# Tuning a helical minibinder against CheX

The target was the chemotaxis protein CheX from Oligoflexus, and the starting design was an 81-residue minibinder.

Target sequence: MAIERASLVLESLSALNEAVQDTLETLTYKEALPVDAASIASLRAPYYITTVAVNRPYTGVIRLKIGRDLAIGLVGSMLGSPQPIEEAWVHDGLSELVNTIGGRILAHLVDAYSSFDLGIPETLFVEKEAGPAEGVLIRQIYAVDESSIELELEFKKARAA

Starting design: MTPAEERRAREELAARLERQVDDYIARGRRGEASEADLEALVDALEAAPAQMPPGVAGAMYQSVNKLLARIVEHHEEMERQ

In silico complex, binder last:
Amino acid sequence: MAIERASLVLESLSALNEAVQDTLETLTYKEALPVDAASIASLRAPYYITTVAVNRPYTGVIRLKIGRDLAIGLVGSMLGSPQPIEEAWVHDGLSELVNTIGGRILAHLVDAYSSFDLGIPETLFVEKEAGPAEGVLIRQIYAVDESSIELELEFKKARAA
Amino acid sequence: MTPAEERRAREELAARLERQVDDYIARGRRGEASEADLEALVDALEAAPAQMPPGVAGAMYQSVNKLLARIVEHHEEMERQ
């Protein structure tokens, strides 16, 4: 039981690192480098936060936090367009990033014959920090260009009767 | 708390947890560690980031992940024997 929890955290962290690096490279043509959180302060508001629920194999949440300027840059790269990016396009691009990252994480965590289920991503622009979220098992910071993104994985415990 | 004090608090908790992991592994090699011992240790590791000020909580997650990795490696080693 306890060893299975420890293994899940490590497997999820490994899957997250690979998913973020692969997704940023393939969709935005940018390198995402995991960084030591002691070396880089956590991202502070204002930022976008894009959230997707995980419904299977476990109940949980995947969150992306990203500053406005970087988000616009990444979504512009995804679209291959130098023109100004509308807010709705930023939301759609961030949703695609989180959905792709989430799908890649879950594909590493389930065996070849199992399915997974992600909800629909939602993006909000956060002006002021909320308090810390409980239940976060993993928080990773990635250097991207001259900025950073943060990914959080929260797993909600499935209750056995 | 100053940034230096926050860093010290994180380092002290991480060192304390590392000693608990060292002790668990040593006892495990002697056949003296229980599942209850492991449960308590993993619970303490998982709870540690929330005990830190926000400025150093991220670094605490990373410290915890390294310690969890040592526990998993220990269990894999014991299975090979």
């Amino acid at each position: 039981m306890a060893i299975e929890r420890a293994s899940l955290v490590l497997e999820s962290l490994s899957a997250l690192n690979e998913a973020v690096q692969d997704t940023l490279e393939t969709l935005t043509y940018k390198e995402a480098l995991p960084v030591d959180a002691a070396s880089i302060a956590s991202l502070r508001a204002p930022y976008y936060i894009t959230t997707v629920a995980v419904n299977r194999p476990y109940t949980g949440v995947i969150r992306l936090k990203i500053g406005r300027d970087l988000a616009i840059g990444l979504v512009g790269s995804m679209l291959g367009s130098p023109q100004p990016i509308e807010e709705a396009w930023v939301h759609d691009g961030l949703s695609e990033l989180v959905n792709t990252i989430g799908g890649r994480i879950l594909a590493h965590l389930v065996d070849a014959y199992s399915s997974f289920d992600l909800g629909i991503p939602e993006t909000l622009f956060v002006e002021k920090e909320a308090g810390p979220a409980e239940g976060v098992l993993i928080r990773q910071i990635y250097a991207v260009d001259e900025s950073s993104i943060e990914l959080e994985l929260e797993f909600k415990k499935a209750r056995a009767a | 708390m100053t940034p230096a004090e926050e860093r010290r608090a994180r380092e002290e908790l991480a060192a304390r947890l590392e000693r608990q992991v060292d002790d668990y592994i040593a006892r495990g090699r002697r056949g003296e560690a229980s599942e209850a011992d492991l449960e308590a240790l993993v619970d303490a590791l998982e709870a540690a980031p929330a005990q830190m000020p926000p400025g150093v909580a991220g670094a605490m997650y990373q410290s915890v992940n390294k310690l969890l990795a040592r526990i998993v490696e220990h269990h894999e080693e014991m299975e090979r024997q």

The binder met CheX through its second and third helices. On helix 2, L38 and V42 lay against the target's N-terminal helix, while E39, D43 and E46 formed salt bridges with target R5. On helix 3, N65, L68, A69, V72 and H75 lined the same target helix between I3 and L13. Binder Y61 rested on target V136, L137 and R139, where a loop enters a strand, and binder Q62 hydrogen-bonded to the backbone of target V35 and A37.

Every structure and binding outcome described here was computed, not measured. Each variant was built on, and compared with, the best design so far, called the reference.

## V72Q

V72Q ranked lower than the starting design. Valine had packed against target A6 and L10. Glutamine kept L10 and hydrogen-bonded to target S7, but lost A6. Although helix 2 also gained contacts, a polar group was apparently a poor exchange for a compact hydrophobic fit.

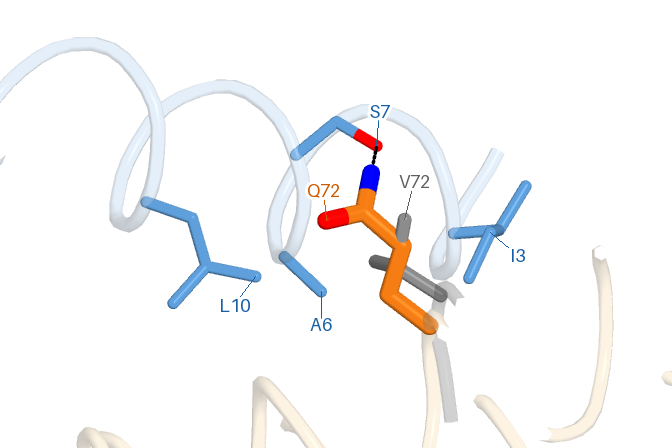
V72Q is shown near target I3, A6, S7 and L10, with the old side chain gray, the new one orange and target residues blue. These views use one predicted model apiece and draw its polar contacts as dashes; the description keeps to bonds found in a majority of the models.

## E39Q+Y61H

The modelled interaction got weaker with E39Q+Y61H. Neutral Q39 lost the salt bridge to target R5. The smaller ring of H61 still touched target V136 and R139, but gave up L137 and the hydrogen bond to the V136 backbone. Either loss could have mattered.

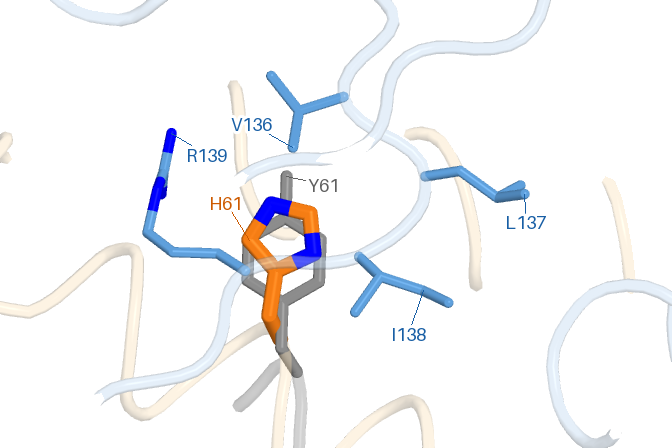
Y61H is shown with target V136, L137, I138 and R139.

## A57Q

A57Q left the ranking about the same. Alanine had only grazed target R139, whereas glutamine reached far enough to hydrogen-bond with it. Such a bond may gain little if water serves both partners equally well. The reference was unchanged.

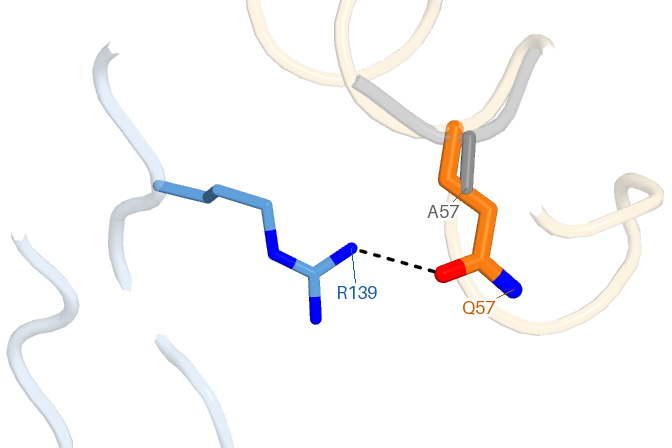
A57Q is shown beside target R139.

## A57Q+Y61F

A57Q+Y61F was predicted to stabilize the complex and became the reference. Q57 again bonded to target R139. Without a hydroxyl, F61 lost the bond to the target's V136 backbone, but its ring added I138 to its contacts with V136, L137 and R139. Since A57Q alone had been neutral, this broader packing probably helped, although Y61F was not tested by itself.

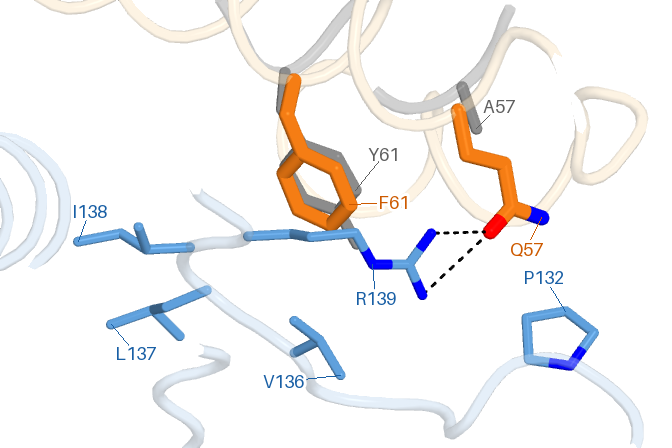
Y61F and A57Q are shown with target P132, V136, L137, I138 and R139.

## E35Q+E39Q+L68H

E35Q+E39Q+L68H ranked far lower, and no reliable binding arrangement emerged. Both glutamates had made only marginal contact with the target's N-terminal residues, while L68 had packed on target A6 and V9. Polar histidine may have suited that greasy surface badly, but two negative charges disappeared too, so the cause remained open.

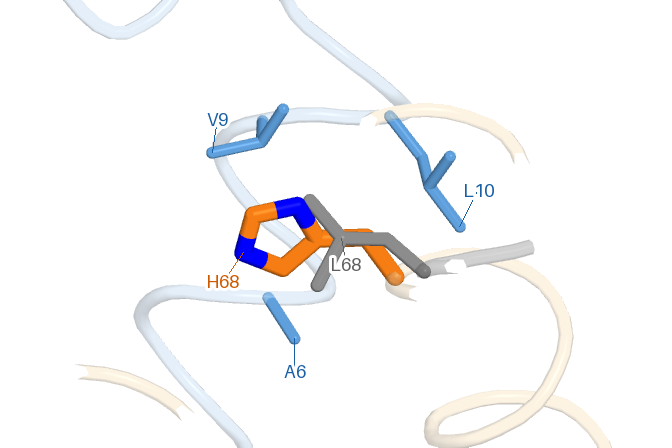
L68H is shown with target A6, V9 and L10.

## A50Y

With A50Y, the modelled interaction got weaker. Alanine had made no consistent contact, whereas tyrosine lay against target E134 and hydrogen-bonded to the backbone of G135 and V136. These apparently useful additions did not explain the decline.

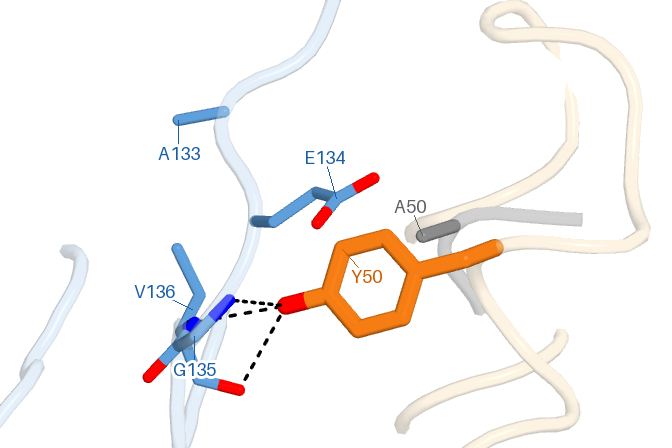
A50Y is shown beside target A133, E134, G135 and V136.

## V42I+F61Q

V42I+F61Q was predicted to destabilize the complex substantially. I42 kept contact with target A2 but lost R5. Q61 hydrogen-bonded to the target's L137 backbone and still touched I138 and R139, but no longer packed on V136 or L137. Binder L68 also lost target A6. A flexible amide seemed a poor replacement for a broad aromatic face.

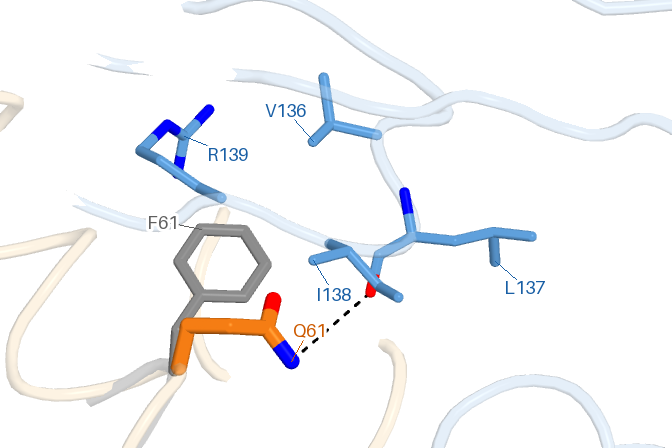
F61Q is shown with target V136, L137, I138 and R139.

## V42I

V42I alone ranked about level with the reference and was not kept. Isoleucine again touched target A2 without valine's contact with R5. That this was tolerated pointed to F61Q as the main problem in the preceding pair.

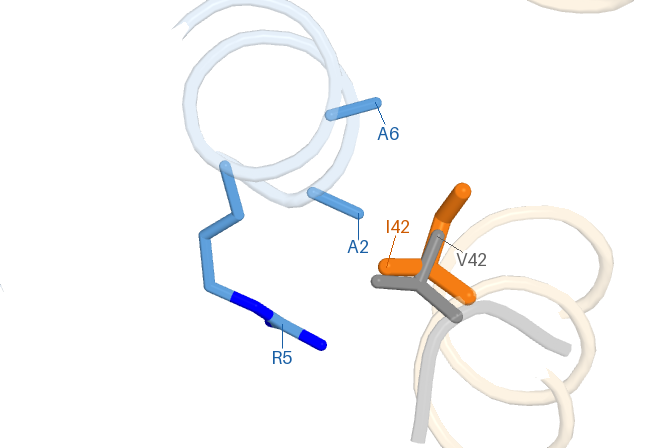
V42I is shown with target A2, R5 and A6.

## E46D+Q62R

The modelled interaction became much weaker with E46D+Q62R. The shorter D46 preserved the salt bridge to target R5 and touched L137. R62 formed a salt bridge with target D36, but gave up glutamine's packing on A37 and its bonds to the V35 and A37 backbone. Binder Q57 also lost target R139. The contacts made position 62 the likelier cause.

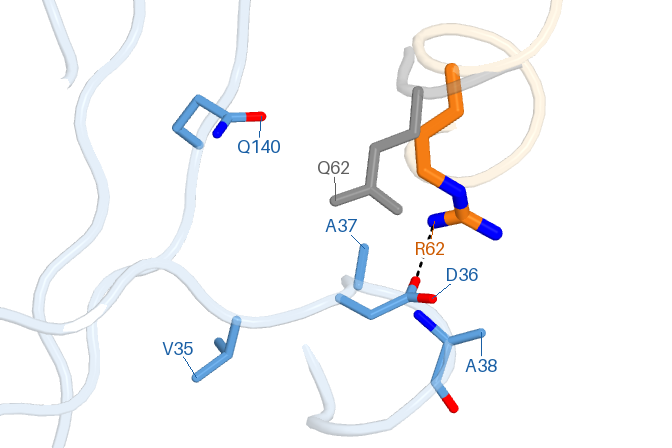
Q62R is shown with target V35, D36, A37, A38 and Q140.

## E35L+F61A+N65S

E35L+F61A+N65S ranked lower. L35 made no lasting contact where glutamate had made little. A61 merely brushed target R139, leaving the ring's former surface uncovered, and S65 lost asparagine's packing on target L13. Binder L38 also left target I3, though Q62 gained a bond to target Q140. Reduced packing was a plausible cause, but no single substitution could be blamed.

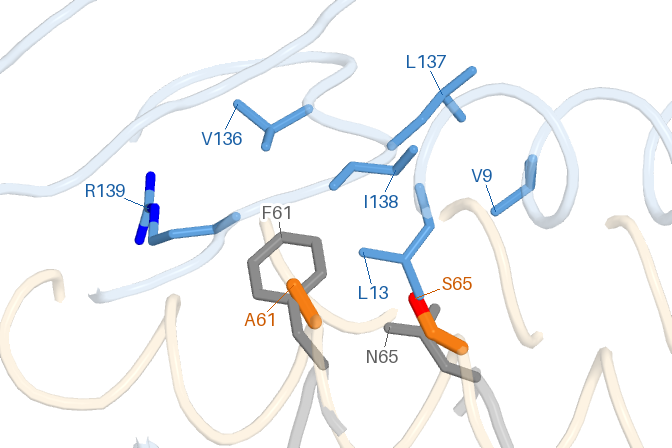
F61A and N65S are shown with target V9, L13, V136, L137, I138 and R139.

## E39G+L68F

E39G+L68F made no appreciable difference to the ranking and was set aside. Position 39 was peripheral to target A2 and R5 both before and after, and F68 covered target A6 and V9 as leucine had. The glutamate thus seemed dispensable in this reference, and a ring acceptable at 68.

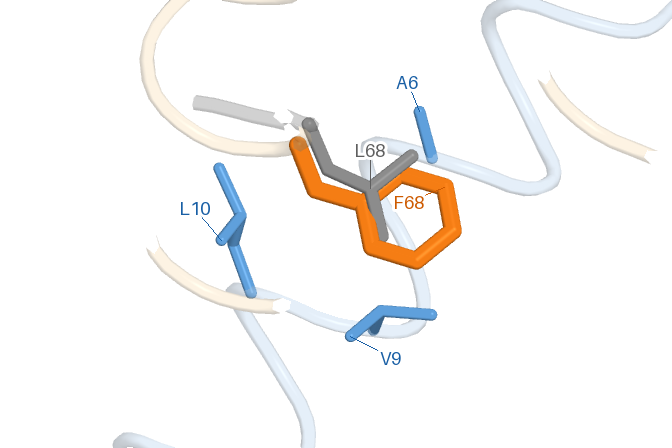
L68F is shown with target A6, V9 and L10.

## Q62R

On its own, Q62R was predicted to destabilize the complex severely. Arginine again traded the bonds to the target's V35 and A37 backbone for a salt bridge with D36, and binder N65 lost target L13. E46D was therefore not needed for a large decline. Glutamine's amide can both donate and accept hydrogen bonds, which probably suited this backbone better than the longer, donor-only arginine.

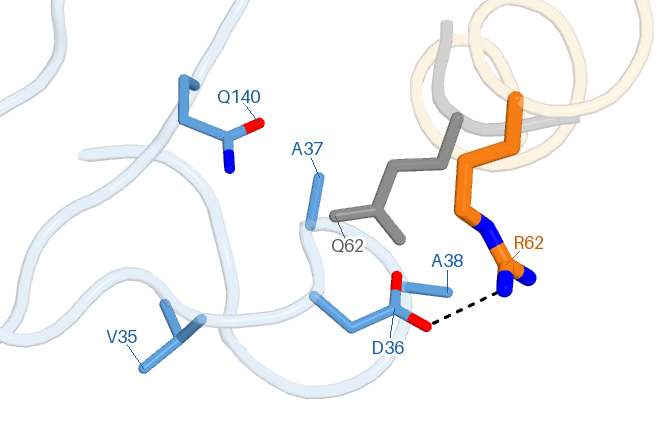
Q62R is shown among target V35, D36, A37, A38 and Q140.

## G58L

G58L made the modelled interaction stronger and joined A57Q+Y61F in the reference. Glycine had scarcely reached target A37 and S42. Leucine packed against A37 and the strand residues R139, Q140 and I141, apparently filling vacant space between them. Binder Q62 gained a hydrogen bond to target Q140, and binder E35 one to the target's A2 backbone. Leucine also favors a helix more than glycine does, which may have contributed.

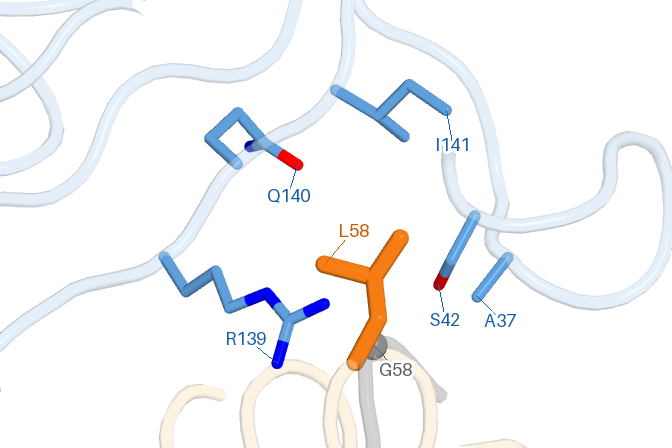
G58L is shown with target A37, S42, R139, Q140 and I141.

## L68F

L68F ranked about the same as the new reference and was not adopted. The ring added target L10 to leucine's contacts with A6 and V9, while binder Q57 lost its bond to target R139. There was room for a larger residue, but no evident benefit.

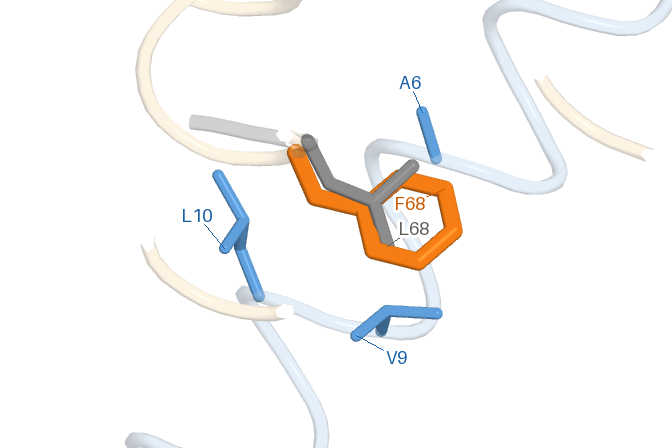
L68F is shown against target A6, V9 and L10.

## E35D+D43E+N65M

E35D+D43E+N65M ranked far lower. The shorter D35 lost the bond to the target's A2 backbone, and the longer E43 lost the salt bridge to R5. M65 added target V9 to its contact with L13, but binder V42, Q57 and L58 all shed contacts. Preserving charge had not preserved geometry, although methionine's bulk might also have disturbed the fit.

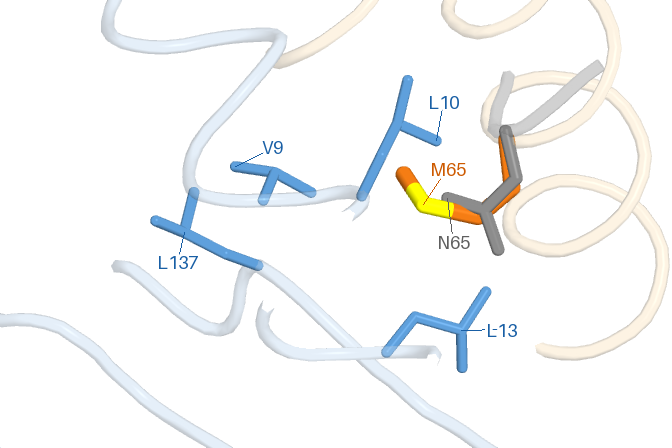
N65M is shown with target V9, L10, L13 and L137.

## A50Y+F61Y+L68Y

A50Y+F61Y+L68Y was predicted to stabilize the complex and became the reference. Where alanine had grazed target A133, Y50 packed on E134 and hydrogen-bonded to the backbone of A133, G135 and V136. Y61 restored the bond to the target's V136 backbone while keeping all of phenylalanine's packing, including I138. Y68 extended leucine's coverage of target A6 and V9 to L10.

No substitution could take sole credit. A50Y alone had ranked lower earlier, and tyrosine at 61 had been replaced in a previous gain, so their value probably depended on the surrounding residues, which now included L58.

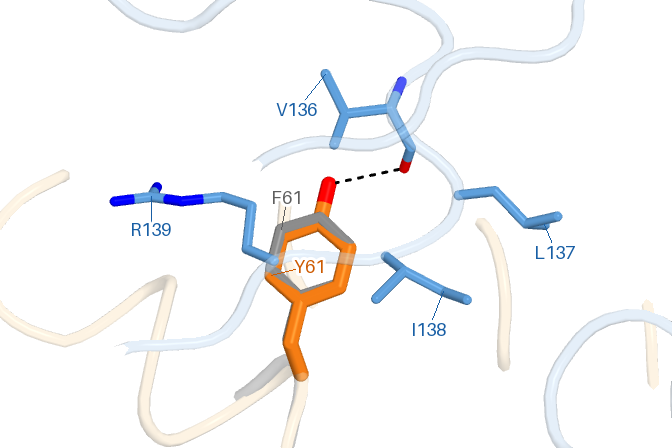
F61Y is shown with target V136, L137, I138 and R139.

## The resulting design

This last variant was the best overall and ranked far higher than the start, with a confidently predicted interface. It carried A50Y, A57Q, G58L and L68Y, with position 61 back to its original tyrosine. Q57 no longer made a clear contact with the target.

Final design: MTPAEERRAREELAARLERQVDDYIARGRRGEASEADLEALVDALEAAPYQMPPGVQLAMYQSVNKLYARIVEHHEEMERQ

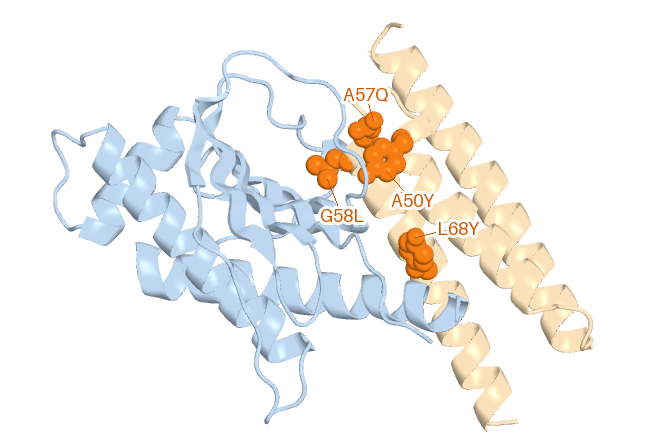
The final complex is shown with the target pale blue, the binder pale orange and side chains that differ from the start as orange spheres.

## What the predictions favor against CheX

Along the target's strand, the predictions favor hydrophobic bulk: leucine at binder position 58, between target A37 and R139 to I141, and phenylalanine or tyrosine at 61, over target V136 to R139. Variants with histidine, glutamine or alanine at 61 all ranked lower, though each carried other substitutions. At 62 they favor glutamine bonded to the target's V35 and A37 backbone; arginine should be avoided despite the nearby target D36.

Against the target's N-terminal helix, they favor compact hydrophobic residues at binder positions 42 and 72, with leucine or an aromatic ring at 68. Glutamine at 72 was unfavorable, and histidine at 68 remains suspect. Binder D43 and E46 supplied the lasting salt bridges to target R5 and, with E35 and N65, are safest left in place.

Tyrosine at binder position 50 can engage the target's A133 to V136 loop, but was favored only in combination. Added hydrogen bonds or salt bridges alone did not reliably improve predicted binding, especially when they displaced existing packing or backbone contacts.